The binder covers a surface of helices, strands and loops on a GyrI-like domain-containing protein from Corynebacterium.

Target: MTNIERHTIPAITVASLRKKVAGYHEEGNLWQEIESLLASSQAPVDVTGMAGATFHDLDFKPTDVDLEVWVQVTEPFTPNAPLECKELPEREVLRAVLHGDYSQIASVARDVDKHIAEHGMRIGAMFNIYRVGPAQNPDPNMWVTEVCFPILEG

Starting design: MKSKEEKELEKKYEKAKEKAEKLLKKLKKMLKNGDDDEEEIKNILEEMSEYLVIIIEYVIYRIKNQ

In silico complex, binder last:
């Protein structure tokens, strides 16, 4: 059983790139694109801040996926299109912490669906926070991803 | 100037890109042909996830170390 806990994600300022893509597996391409846009916009990246991806479709879609990647910045800035600078609000989430094994995401989604059905909860668009990566530990088994499902009132 | 650890990570990243691309092509072919073998699709997605996390994390690393 996946360990799912309530947690509060703080409000942050981000540089973001959001596109309709062919499938969820295009996230890597979006990360490469935002890298170029961050450099050309001279974005004030917070090197200790959060980085993540938001999956805006509330239901699974095999194609035409509305995908956003984002990186925390230290202050608001004026980006070059299509890069955007925006505020992500403080959010209460259901959170599952993945250690190394990214293949767990499917089981996390199933466990969250069960959890919200049992408790009569509503959730918003899922997002991942990539907490620990190669800058902190070269062993991929030690990398940490937080899978977050915003809790909606009602 | 790259450290030994950075060069090793870059090699893993390049290999992960190659492997993820091959798996994506296989998945696209299955979808085009209407092949709905659920077990094979699951296996492809699970294997691709390992490579995708390496790709994602390496790019985030580069972003934070520019």
């Amino acid at each position: 059983m996946t360990n799912i806990e309530r947690h509060t994600i703080p409000a942050i300022t981000v540089a973001s790139l959001r596109k309709k893509v062919a499938g969820y597996h295009e996230e890597g391409n979006l990360w490469q694109e935002i890298e170029s846009l961050l450099a050309s916009s001279q974005a004030p990246v917070d090197v200790t801040g959060m980085a993540g991806a938001t999956f805006h479709d509330l239901d699974f879609k095999p194609t035409d996926v509305d995908l956003e990647v984002w990186v925390q910045v230290t202050e608001p800035f004026t980006p070059n299109a299509p890069l955007e600078c925006k505020e992500l609000p403080e959010r209460e989430v259901l959170r599952a912490v993945l250690h190394g094994d990214y293949s767990q995401i499917a089981s996390v989604a199933r466990d969250v669906d069960k959890h919200i059905a049992e408790h009569g909860m509503r959730i918003g668009a899922m997002f991942n926070i990539y907490r620990v990566g190669p800058a902190q530990n070269p062993d991929p088994n030690m990398w940490v991803t937080e899978v977050c499902f915003p809790i909606l009132e009602g | 100037m790259k450290s030994k650890e950075e060069k090793e990570l870059e090699k893993k990243y390049e290999k992960a890109k190659e492997k993820a691309e091959k798996l994506l092509k296989k998945l696209k072919k299955m979808l085009k042909n209407g092949d709905d073998d659920e077990e094979e699709i699951k296996n492809i997605l699970e294997e691709m996830s390992e490579y995708l996390v390496i790709i994602i994390e390496y790019v985030i690393y580069r972003i934070k170390n520019q």

The binder is a 66-residue minibinder whose second helix makes most of the contacts. All structures and binding effects here are computed, not measured in a laboratory. Each mutant is compared with the reference, the best design so far. Edited residues are the binder's, and the residues they touch are the target's.

## Mutant 1

Q: Is E46D with V59F predicted to improve binding?

A: Yes, and both edits enter the reference. Asp46 touches Ser103, as glutamate did. Phe59 keeps valine's contacts with Trp31 and Gln32, though here not Glu35. Binder Ser49 gains Ser103, while binder Tyr13 loses its hydrogen bond to Gln32. An aromatic ring may suit Trp31, but neither edit is tested alone.

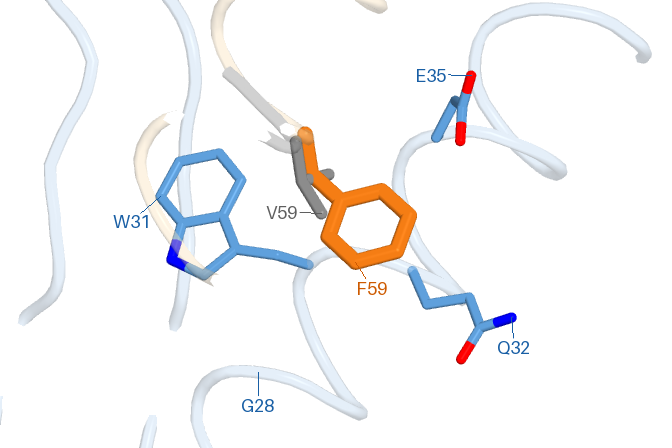
V59F near Trp31 and Gln32, with the old side chain gray, the new one orange and target residues blue. Here and below, any dashes link polar atoms that lie close in one sampled model; some don't hold up in repeat predictions, and the text doesn't count them.

## Mutant 2

Q: After I60F and Q66A, how well is the binder expected to bind?

A: Probably far less well. Ile60 nestles against Trp31, Ala51 and Tyr130, whereas loop residue Gln66 only grazes the target. The mutant cannot be placed reliably; phenylalanine may be too bulky for that pocket.

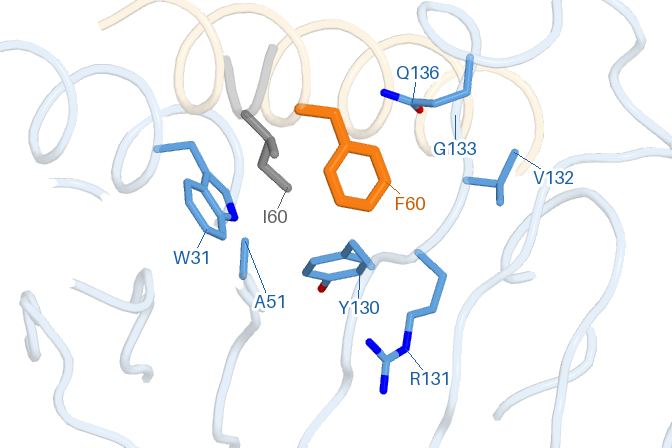
I60F laid onto the earlier pose, near Trp31, Ala51 and Tyr130.

## Mutant 3

Q: Is L24V with I60T predicted to strengthen or weaken binding?

A: Predicted to weaken it greatly. Val24, in the first helix, still touches His25. Thr60 keeps Trp31 but loses Ala51 and Tyr130, and binder Ser49 leaves Tyr102 and Ser103. Small, polar threonine plausibly underfills a hydrophobic pocket.

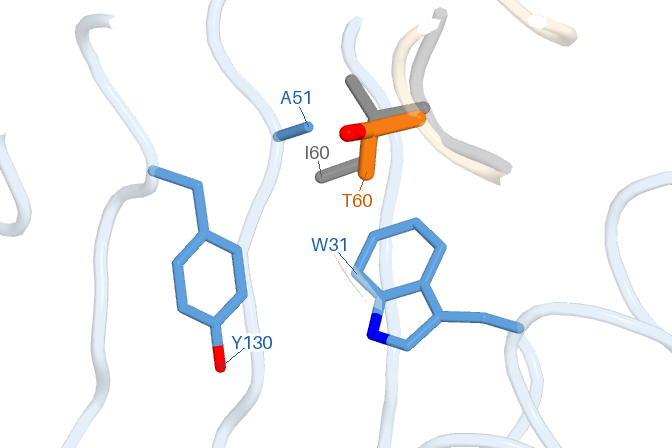
I60T beside Trp31, Ala51 and Tyr130.

## Mutant 4

Q: Does E50F with R62V improve predicted binding?

A: Yes, and both edits are kept. Glu50 sat near Asp101, another negative charge; Phe50 instead lies against Pro140 and Trp143. Val62 still touches Glu35 but gives up arginine's salt bridge. Trading repulsion for ring packing may outweigh that loss.

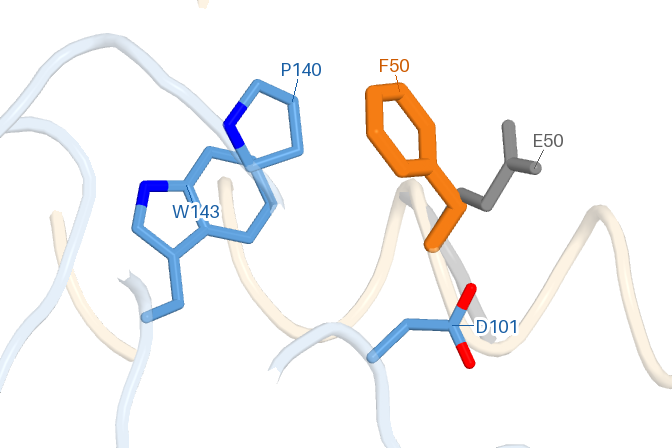
E50F beside Asp101, Pro140 and Trp143.

## Mutant 5

Q: How does predicted binding fare after I54W and E57I?

A: It is far worse. In the reference, Ile54 rests on Trp143 and Glu57 on the loop residues Gly133 and Pro134. No dependable pose emerges for the mutant, so crowding by tryptophan or branched isoleucine is only a guess.

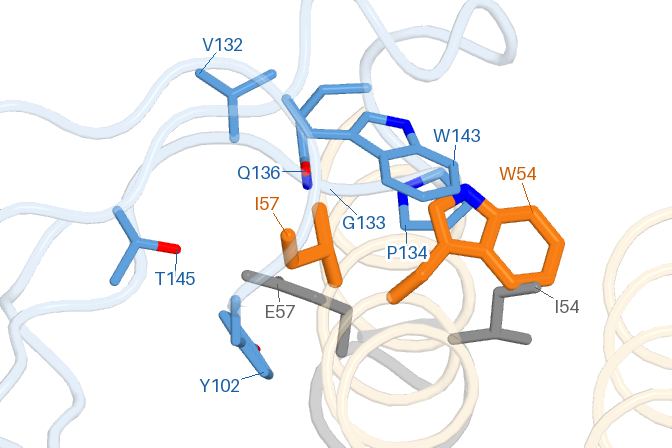
I54W and E57I laid onto the earlier pose, near Gly133, Pro134 and Trp143.

## Mutant 6

Q: Do E5K and L52Q strengthen or weaken predicted binding?

A: They strengthen it, and both join the reference. Glu5, in the first helix, only brushed Ala135; Lys5 packs against it and hydrogen-bonds to its backbone. Gln52 touches Tyr102, as leucine did. The new bond is a plausible, though unisolated, cause.

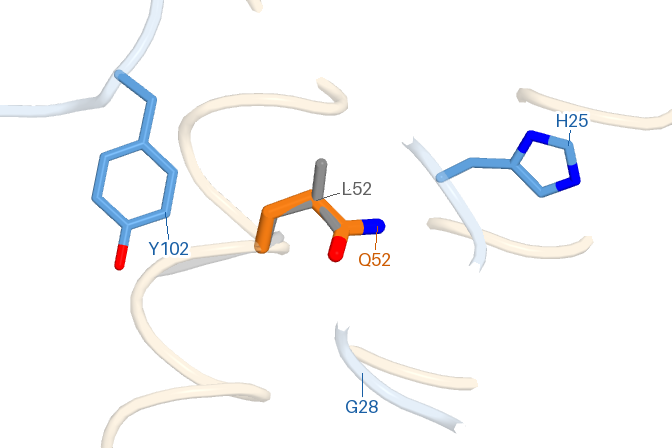
L52Q near His25, Gly28 and Tyr102.

## Mutant 7

Q: Is F59W with I63V a predicted improvement?

A: No; it is neither better nor worse, so the reference stands. Trp59 retains Trp31, Gln32 and Glu35. The shorter Val63 loses Trp31 but keeps Glu35, Leu38, Val45 and Val71. Both edits may be tolerated, or their effects may cancel.

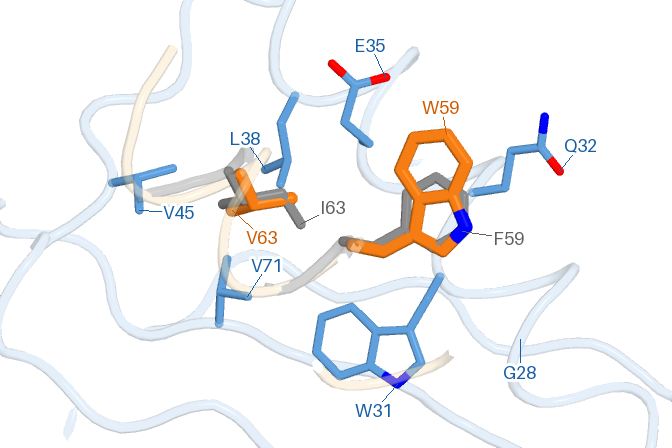
F59W and I63V near Trp31, Glu35, Leu38 and Val45.

## Mutant 8

Q: After Y61I and Q66K, how well should the binder bind?

A: Probably less well than before. Ile61 touches Ala135, as tyrosine did. In this reference Gln66 hydrogen-bonds to Glu35, whereas Lys66 finds no lasting partner despite its complementary charge. Losing that bond or the tyrosine ring could be responsible.

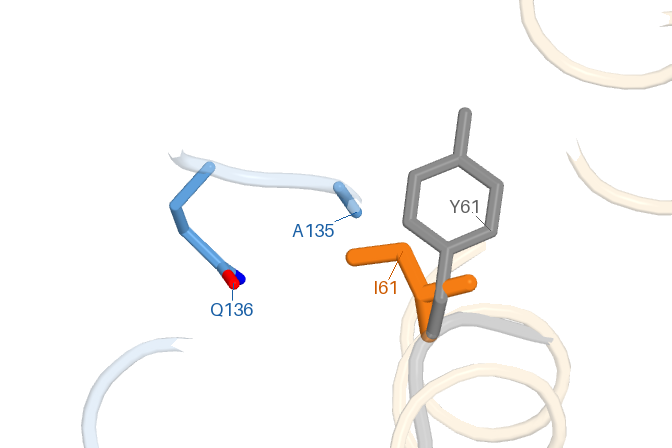
Y61I beside Ala135 and Gln136.

## Mutant 9

Q: Are I56Y and K64W predicted to strengthen or weaken binding?

A: To weaken it sharply. Ile56 fits among Glu27, Trp31, Tyr102 and Tyr130, while Lys64 touches Val47 and hydrogen-bonds to the Gly49 backbone. The mutant adopts a different pose, with Tyr56 bonded to Asn128 and Trp64 against Leu58, Asp59 and Ile123. The larger rings may not fit the original site.

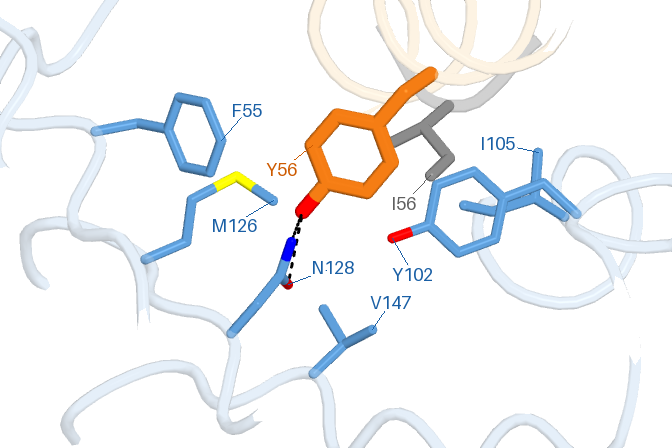
I56Y near Phe55, Tyr102 and Asn128, with the old binder laid onto the new pose.

## Mutant 10

Q: Does F59I with I60V improve predicted binding?

A: No, it is a regression. Ile59 keeps phenylalanine's partners, but Val60 no longer reaches Tyr130. Binder Val62 loses Glu35, while binder Tyr13 regains its bond to Gln32. As with threonine, a shorter residue at 60 may leave a gap.

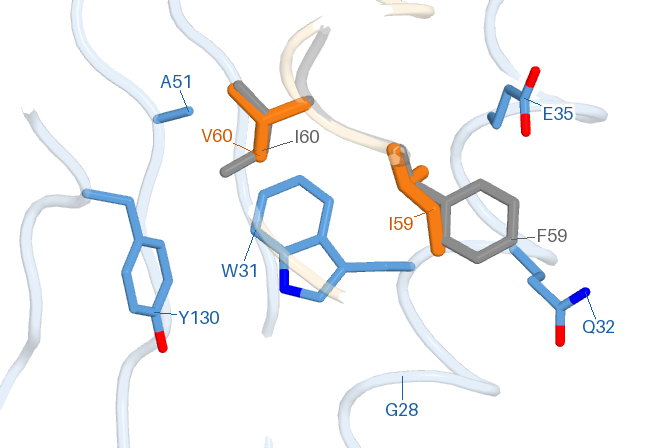
F59I and I60V near Trp31, Ala51 and Tyr130.

## Mutant 11

Q: After F50Y and I55V, how well is the binder expected to bind?

A: Probably about as well as before, and neither edit is kept. Tyr50 loses the contact phenylalanine now makes with Asp101 but keeps Pro140 and Trp143, which may matter more. Either residue at 55 merely skims Gly28.

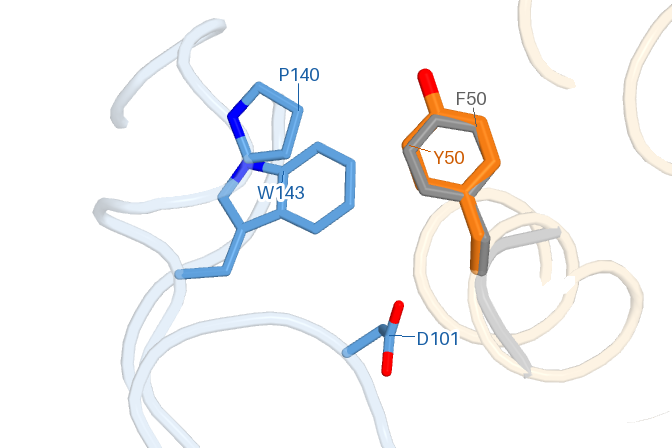
F50Y beside Asp101, Pro140 and Trp143.

## Mutant 12

Q: Is K5S with F50M predicted to strengthen or weaken binding?

A: Predicted to weaken it. Short Ser5 loses lysine's packing and hydrogen bond at Ala135. Met50 keeps Pro140 and Trp143, but not Asp101, and offers no flat ring. Either edit could be costly.

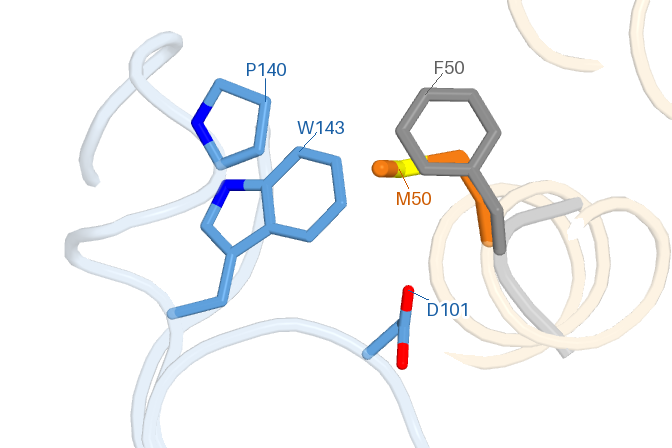
F50M beside Asp101, Pro140 and Trp143.

## Mutant 13

Q: Is L24A with F50M a predicted improvement?

A: No, a regression. Ala24 still touches His25, with less surface to offer. Met50 again loses Asp101, which binder Ser49 picks up. Tyrosine lost that contact without evident cost, so the missing ring is a likelier factor, though F50M is never tested alone.

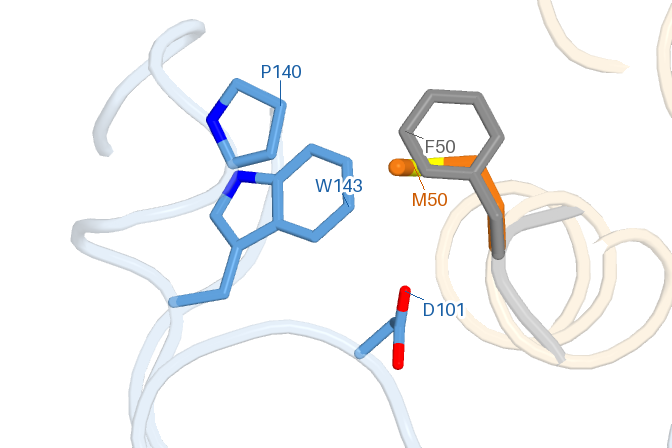
F50M near Asp101, Pro140 and Trp143.

## Mutant 14

Q: What happens to predicted binding after I54F and E57A?

A: It declines. Phe54 adds Pro134 to its Trp143 contact, while Ala57 keeps Pro134 but loses Gly133. Binder Val53 gains Pro134 and binder Ile55 settles on Gly28, but binder Phe50 leaves Pro140. The new packing may come at the expense of a better fit.

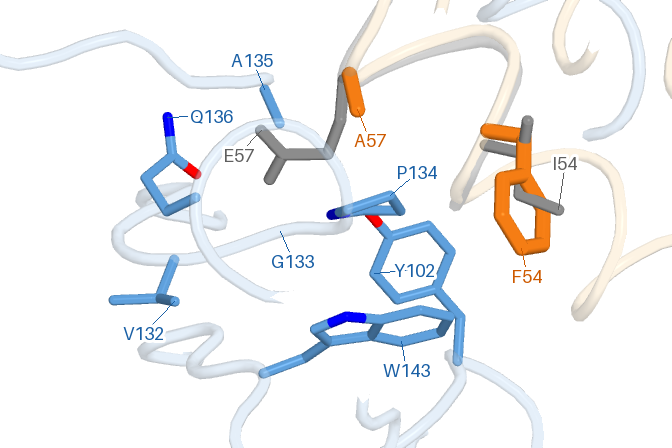
I54F and E57A near Gly133, Pro134 and Trp143.

## Mutant 15

Q: Do L24H and M48D strengthen or weaken predicted binding?

A: They weaken it greatly. Leu24 rests on His25, which Met48 scarcely reaches, and the mutant has no trustworthy pose. These light contacts hardly explain the drop; the polar replacements might disturb packing between the binder's own helices.

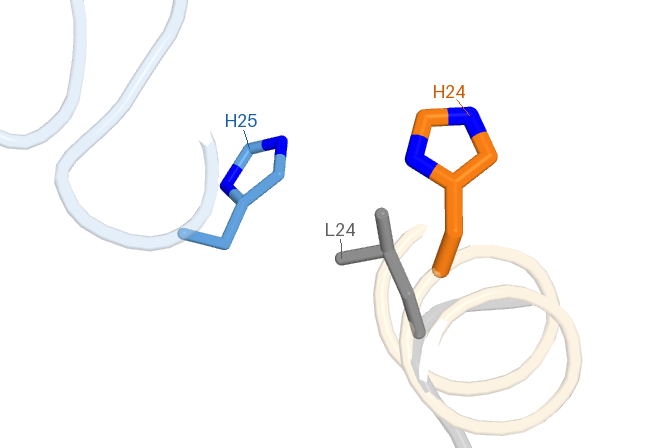
L24H laid onto the earlier pose, beside His25.

## Mutant 16

Q: Does F50W with I56L improve predicted binding?

A: No, it is a large regression. Trp50 keeps phenylalanine's partners, adds Gly100 and hydrogen-bonds to Asp101. Leu56 keeps Trp31, Tyr102 and Tyr130 but loses Glu27, and binder Asp46 leaves Ser103. The contacts do not account for so large a fall; either new shape may fit poorly.

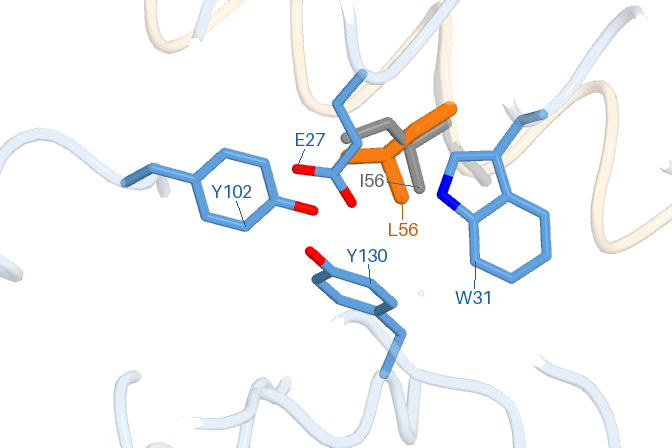
I56L among Glu27, Trp31, Tyr102 and Tyr130.

## Mutant 17

Q: After K12H and I63A, how well should the binder bind?

A: Probably far less well. His12 loses only lysine's glancing contact with Pro138. Ala63 loses Trp31 and Val71 and just grazes Glu35, Leu38 and Val45. Emptying this largely hydrophobic pocket is the likelier cause.

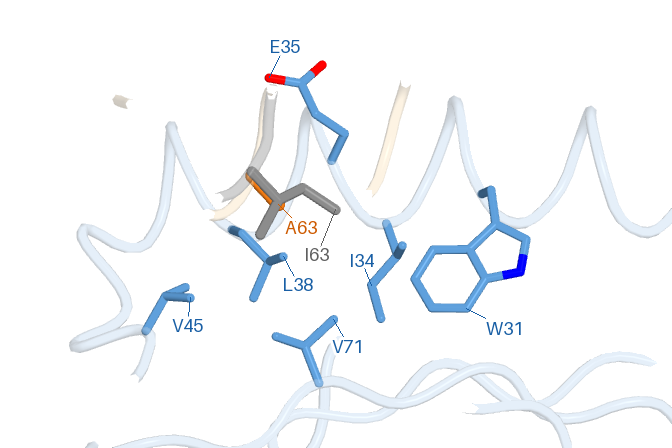
I63A near Trp31, Leu38, Val45 and Val71.

## The best design

Mutant 6 is the best overall and is predicted to bind far better than the start, with a confidently modelled interface. It carries E5K, E46D, E50F, L52Q, V59F and R62V.

Final design: MKSKKEKELEKKYEKAKEKAEKLLKKLKKMLKNGDDDEEEIKNILDEMSFYQVIIIEYFIYVIKNQ

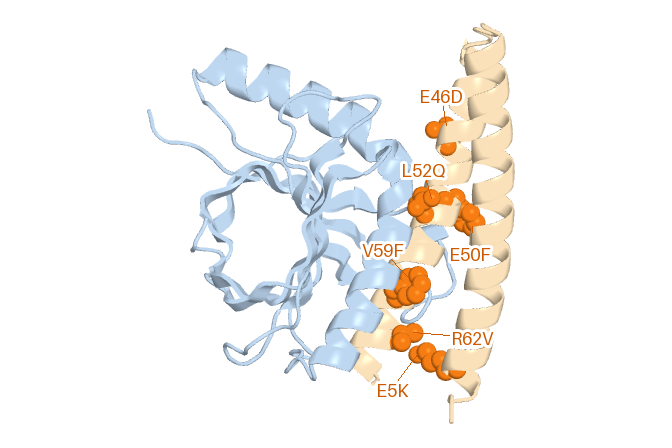
The final complex, with the target pale blue, the binder pale orange and side chains that differ from the start as orange spheres.

## What this target wants

Because the edits come in pairs, each preference is an inference. The predictions favor a hydrophobic second-helix face around target Trp31, with isoleucine at binder positions 56, 60 and 63. Valine at 63 appears tolerable alongside Trp59, and an aromatic residue seems to suit 59.

They also favor phenylalanine or tyrosine at binder position 50, against target Pro140 and Trp143, rather than an acid near target Asp101. At the edges, they support binder Lys5 and Lys64 for bonds to the target backbone, and keeping binder Leu24, Met48, Ile54, Glu57, Tyr61 and Gln66.

The predictions argue against large rings at binder positions 54, 56 and 60, shorter side chains at 60, alanine at 63, and polar replacements at 24 and 48 together.